# Designing a minibinder against hydroxymyristoyl-ACP dehydratase

How can a small protein cover hydrophobic side chains while satisfying the polar backbone groups between them? Burying a nonpolar surface is favorable, but stripping water from an amide is costly unless another hydrogen bond replaces it. This site on a Saprospiraceae hydroxymyristoyl-ACP dehydratase posed that problem for a 67-residue helical minibinder.

Target sequence: MLKDDFFFITHFLQKESNILLFEIKLNKDHEIFDGHFPDFPIVPGVFTLQMIKELTEYHLNLSMNVISINKLKFLTPINPNEHINLQVEINYTFSESEVYINTASIFSGQITFFKLNKAVYKY

Starting binder: MTKEELIKLLKEYVDAFKATDDKERKKELFFKINRVLYELSKVSDDIDSYFFELFKGVIWEGYKLFQ

Backbone model:
């Protein structure tokens, strides 16, 4: 799990029944940043997707596996030296066996780093 | 680079990532894959389900390299 190793949850707000807002803090001392430029660390883009998955699993208290993703976009690389605290917003619904992420984003203030649209997971 | 060239690179890097047992080579390829994904996002409107299938298997295996 990336949770409690690569990142830590620092705040949570359920904005609506289906809309979650997390605040997280990155572990800027994580070993992965040593090899991904010693003085210019960059979060691997694929970890943004994994963080959304793990935050959703945490909130729902379940384990899930990706079935499909409709669209995603890596907008701006995340440097933990510049943006160690991030906001993650997740709009989801679920059924008996599936979790649907309608939209999700990772941002800090006015800067958006990652967007996800229509992902389906099975639990 | 064009969208098509980046897709070709992505496939090549993912194939090489899966083919090697050398941990340090896998780490290098993991970073190259993530760089290509950022470049692909610059020249493509969105990364869709087809492109996700190319790299989905790398996410967890890539993270485990740094455990």

All structures and changes in binding came from computation, and none was measured. Each variant was built from and compared with the working design, the best one up to that point.

## 1. F31Y/L37A

F31Y/L37A was a large predicted loss for binding. Binder Tyr31 kept phenylalanine's packing and added hydrogen bonds to the backbone of target Ile32 and Gly35. However, binder Ala37 scarcely reached target Phe74, which leucine had covered, and the binder's loop traded backbone hydrogen bonds with target Lys73 for a salt bridge. Either mutation could have been responsible.

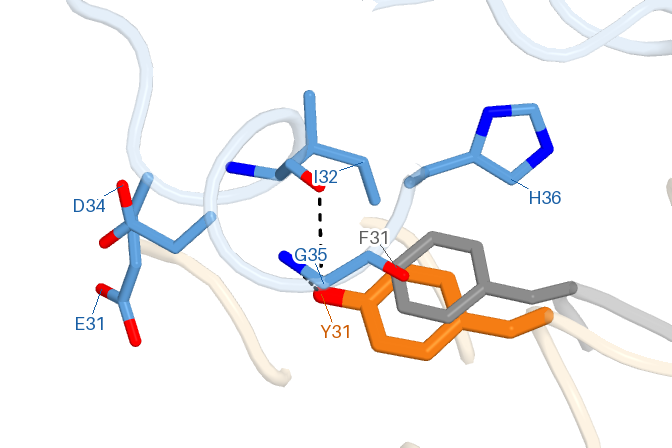
F31Y beside target Ile32, Gly35 and His36, with the old side chain gray, the new one orange and target residues blue. Each close-up shows one of several predicted models, with close polar atoms joined by dashes; the discussion ignores those that don't recur across predictions.

## 2. Y63I/F66H

Y63I/F66H made for an essentially unchanged binder in the prediction. Binder Ile63 gave up tyrosine's hydrogen bonds to target Met1 and Asp5 but still lay against Leu2 and Phe47. Binder His66 covered target Glu31 and Ile32 as phenylalanine had. The retained packing may have sufficed, but neither mutation was kept.

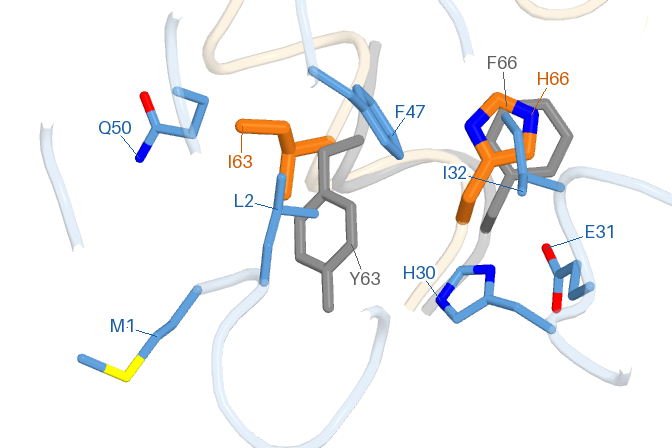
Y63I/F66H with target Met1, Leu2, Glu31, Ile32 and Phe47.

## 3. F30Y/I47A

F30Y/I47A seemed to hurt predicted binding severely. In the binder's loop, Ala47 lost isoleucine's contact with target Phe74 and its backbone pairing with Leu72. Binder Tyr30 kept the same target neighbors, Pro44, Val46 and Phe47, but brought a hydroxyl to this nonpolar patch. Both changes were plausible costs.

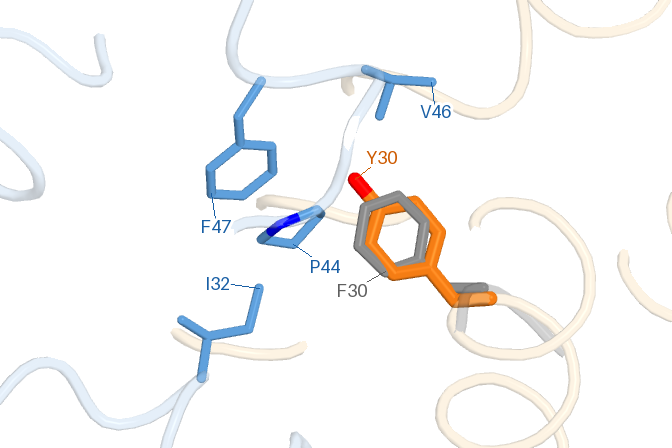
F30Y among target Ile32, Pro44, Val46 and Phe47.

## 4. W60E

With W60E, predicted affinity improved, and this variant became the working design. On binder helix 3, Trp60 had rested on target Met1, whereas Glu60 lay against target Val66. Binder Phe52 also exchanged target Leu49 for the strand residues Ile67 and Ser68. Glutamate formed no salt bridge, so removing the bulky indole may have helped by letting the helix settle differently.

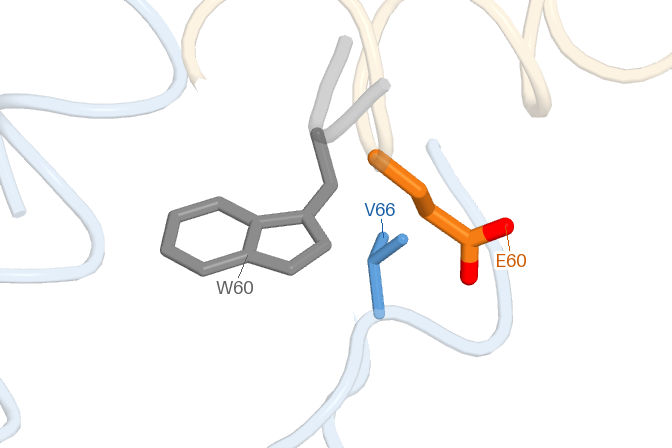
W60E near target Val66, with the old binder superimposed on the new pose.

## 5. F31Y/Q67R

The F31Y/Q67R variant was predicted to bind less tightly than the working design. Binder Tyr31 again bonded to the backbone of target Ile32 and Gly35, while the terminal Arg67 lost glutamine's packing and hydrogen bond with target Met1. Tyrosine's extra bonds had now accompanied two losses, although its own effect was not isolated.

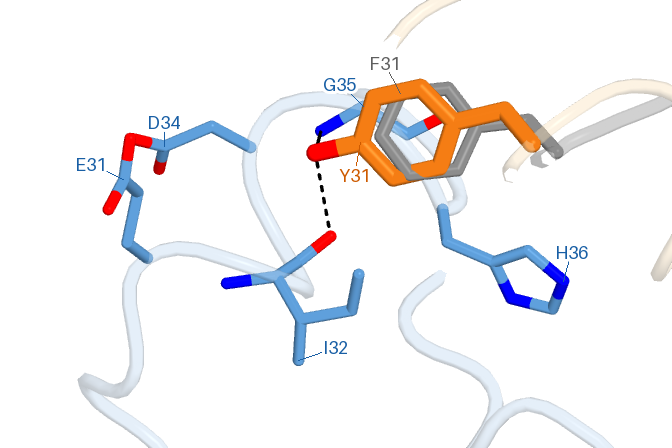
F31Y with target Glu31, Ile32, Gly35 and His36.

## 6. Y38H/S44P

Y38H/S44P was a loss for computed binding. Binder His38 retained target Pro77 but no longer reached Thr76. Binder Pro44 lost serine's backbone hydrogen bond to target Lys73, and binder Ser41 lost its bond there too. Proline restricts backbone geometry and may have distorted the loop, though the smaller ring at position 38 could also have contributed.

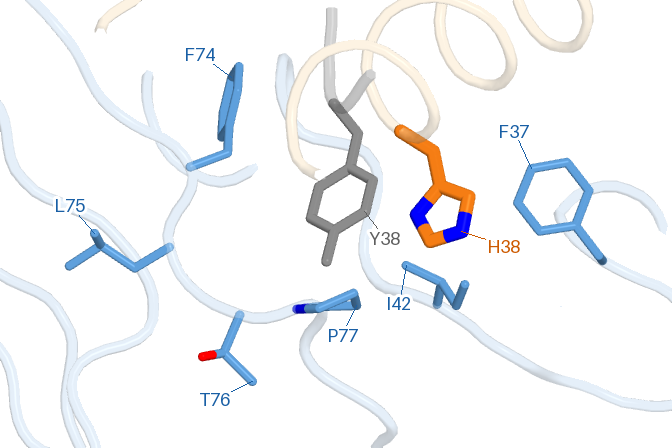
Y38H near target Phe74, Thr76 and Pro77.

## 7. Y38M/D45Y

Y38M/D45Y made for a binder of similar predicted strength and was not kept. Binder Met38 touched target Ile42 instead of Thr76 and Pro77. Binder Tyr45 preserved aspartate's hydrogen bond to target Lys73, which used the binder's backbone. Neighboring bonds to that lysine disappeared, perhaps offset by a new salt bridge from binder Asp46 to target Lys71.

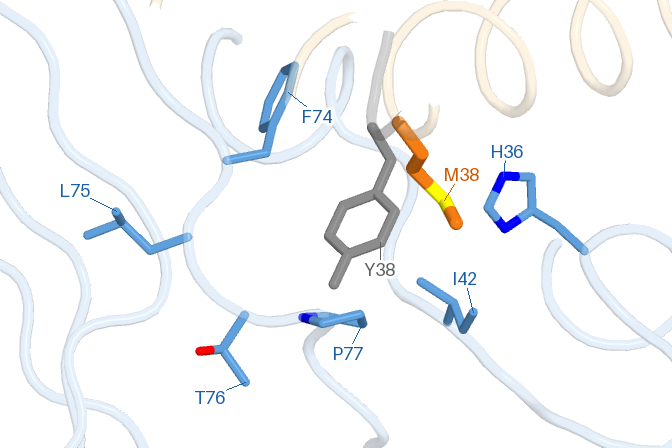
Y38M near target Ile42, Thr76 and Pro77.

## 8. S49Q/Q67M

S49Q/Q67M appeared to hurt binding in the model. Binder Gln49 kept serine's backbone pairing with target Asn70. Binder Met67 still touched target Met1 but lost the hydrogen bond to its backbone. Both replacements of binder Gln67 had removed this bond and accompanied a loss, suggesting that it was useful.

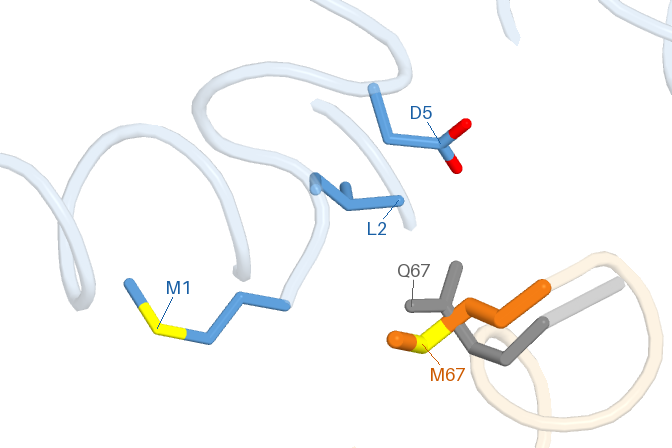
Q67M beside target Met1, Leu2 and Asp5.

## 9. F31H/F51V

Predicted affinity rose with F31H/F51V, and both mutations entered the working design. Binder His31 preserved the ring packing against target Ile32, Gly35 and His36, and added a hydrogen bond to His36. Binder position 51 had no lasting target contact before or after, yet nearby Phe55 gained target Val46 and Leu49, and binder Lys56 bonded to the backbone of target Ile67. The benefit could have come from histidine, an adjustment of helix 3, or both.

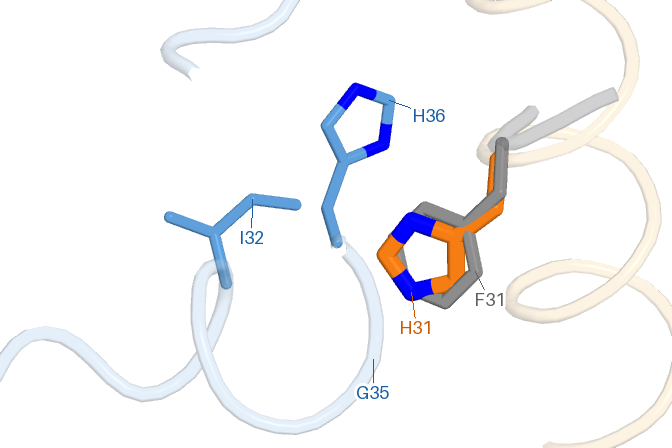
F31H with target Ile32, Gly35 and His36.

## 10. Y38F

The Y38F variant was expected to bind about as tightly as the working design, which stayed in place. Binder Phe38 kept tyrosine's contact with target Pro77 and added Ile42, Gly45 and Phe74. The hydroxyl therefore appeared dispensable, and the wider packing brought no evident advantage.

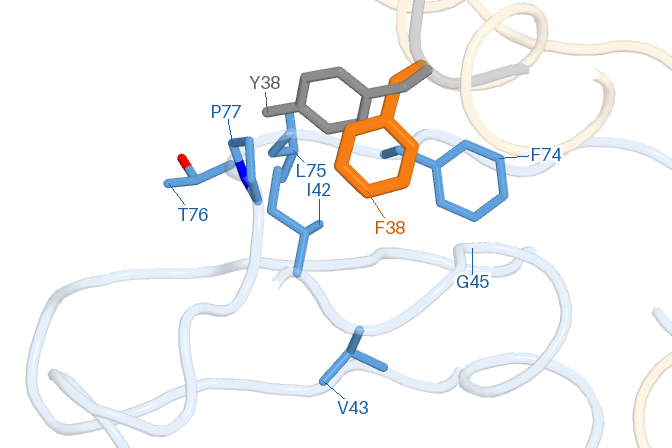
Y38F among target Ile42, Gly45, Phe74 and Pro77.

## 11. F52L/Y63F

F52L/Y63F was neutral for predicted binding and was not retained. Binder Leu52 stayed on target Ile69 but exchanged Val66 and Ser68 for Lys71 and Leu72. Binder Phe63 lost tyrosine's contact with target Met1 and its hydrogen bond to Gln50. An aliphatic side chain could apparently cover the strand in place of a ring.

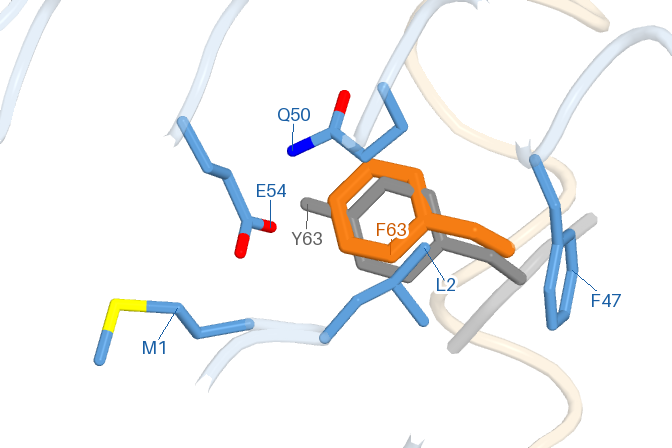
Y63F near target Met1, Leu2, Phe47 and Gln50.

## 12. R35H/F52Y

R35H/F52Y made for a comparable binder in the model, leaving the working design unchanged. Binder His35 lost arginine's contact with target Phe37. Binder Tyr52 kept target Val66 and Ile69 while trading Ser68 for Leu49, again suggesting some freedom in how this surface was covered.

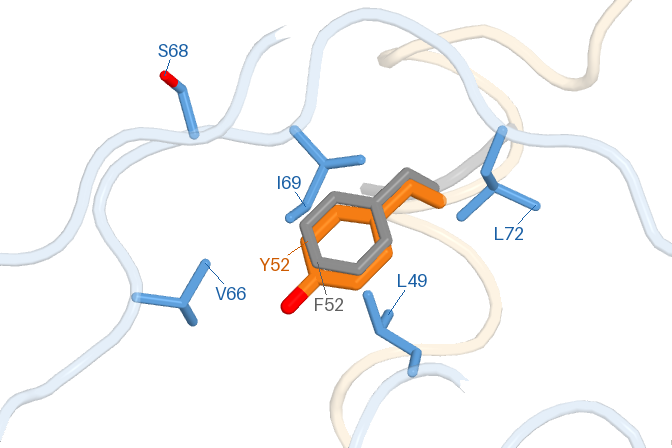
F52Y among target Leu49, Val66, Ser68 and Ile69.

## 13. R35K/Y63A

R35K/Y63A seemed to help predicted binding, and both mutations were carried forward. Binder Lys35 only grazed target Phe37, where arginine had packed. Binder Ala63 kept target Leu2 and Gln50 as neighbors but lost Met1, Phe47 and the hydrogen bond to Gln50. These reduced contacts did not explain the gain. Smaller side chains may have eased the fit elsewhere, since binder Phe30 now packed against target Pro44, and binder Gln67 against target Met1.

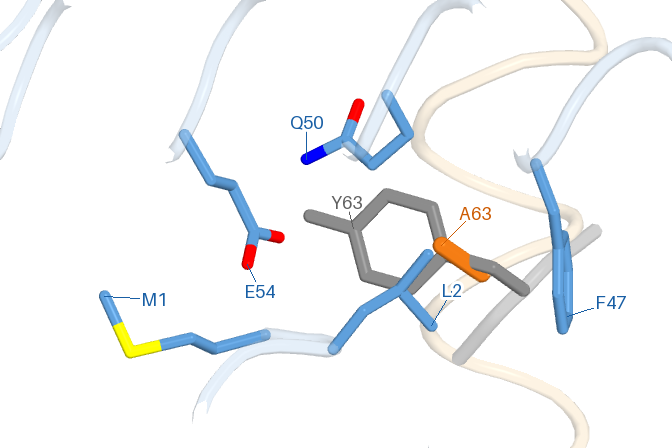
Y63A with target Met1, Leu2, Phe47 and Gln50.

## 14. S49P/K56R

Computed affinity worsened with S49P/K56R. Binder Pro49 touched target Asn70 but lost serine's backbone hydrogen bond to it, plausibly because proline has no amide hydrogen. Binder Arg56 kept the bond to target Ile67 and replaced lysine's packing against Val66 with a hydrogen bond to its backbone. The two effects could not be separated.

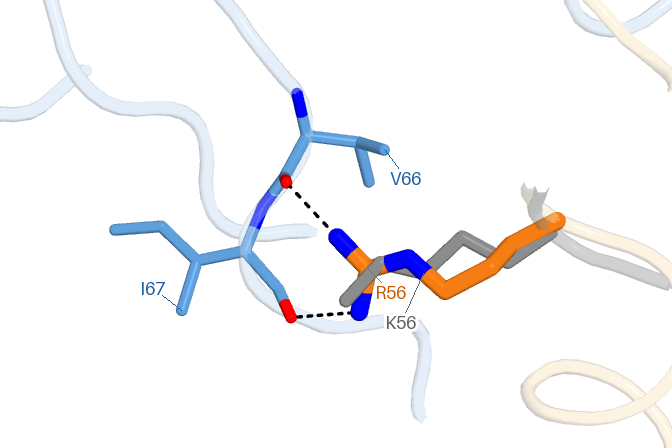
K56R beside target Val66 and Ile67.

## 15. K18N/D46E

The K18N/D46E variant was modelled as binding about as tightly as the working design and was set aside. Binder position 18, on helix 1, made no persistent target contact with either side chain. Binder Glu46 added a salt bridge to the existing contact with target Lys71, perhaps earning little because pairing charges costs hydration.

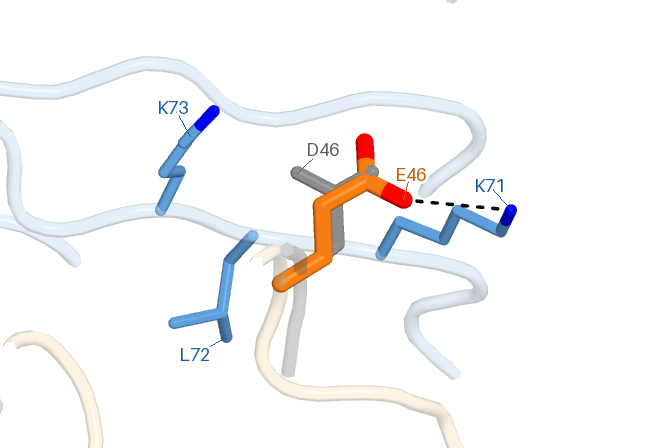
D46E beside target Lys71, Leu72 and Lys73.

## 16. H31F/K64R

H31F/K64R was predicted to be binding-neutral and was not adopted. Binder Phe31 lost the hydrogen bond to target His36 but kept the packing, while binder position 64 remained without stable target contact. This suggested that the histidine bond mattered little here, and that F51V may have contributed to the gain in variant 9.

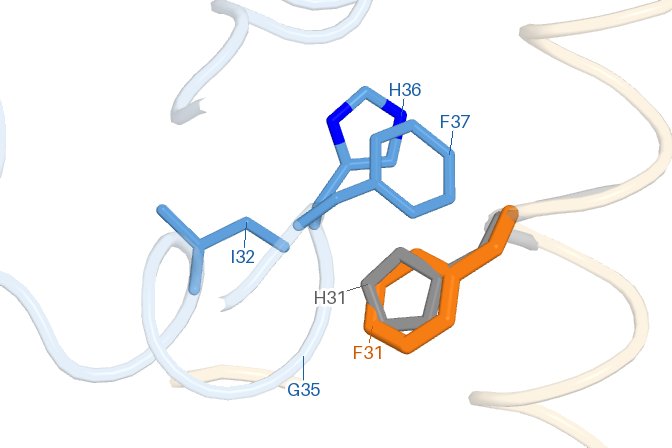
H31F with target Ile32, Gly35, His36 and Phe37.

## What the target favored

The best design was variant 13, carrying F31H/R35K/F51V/W60E/Y63A. Its predicted binding was far better than that of the start, and its interface was modelled with confidence.

Final binder: MTKEELIKLLKEYVDAFKATDDKERKKELFHKINKVLYELSKVSDDIDSYVFELFKGVIEEGAKLFQ

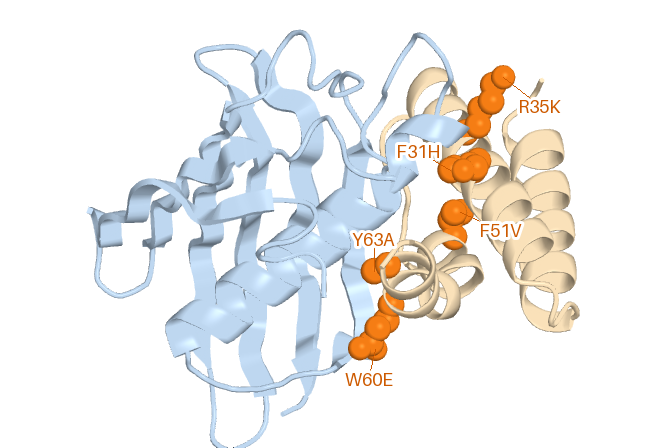
The final complex, with the target pale blue, the binder pale orange and side chains that differ from the start as orange spheres.

On binder helix 2, the predictions favored nonpolar Phe30 against target Pro44, Val46 and Phe47, with histidine or phenylalanine at binder position 31. Binder Leu37 and the loop residue Ile47 supplied aliphatic bulk around target Phe74. Binder Asn34 and Ser41 bonded to the target backbone, and binder Lys27 paired with target Glu31, although these three were never varied.

On binder helix 3, the predictions favored backbone pairing at Ser49, a sizeable hydrophobic side chain at 52, and glutamate over tryptophan at 60. Binder Phe55 and Ile59 covered target Val46, binder position 63 needed no ring, and the terminal Gln67 held the backbone of target Met1.

The binder changes to avoid, according to the predictions, were tyrosine at 30 or 31, alanine at 37 or 47, proline at 44 or 49, and replacement of Gln67. Each warning came from paired mutations, so the individual causes remained uncertain.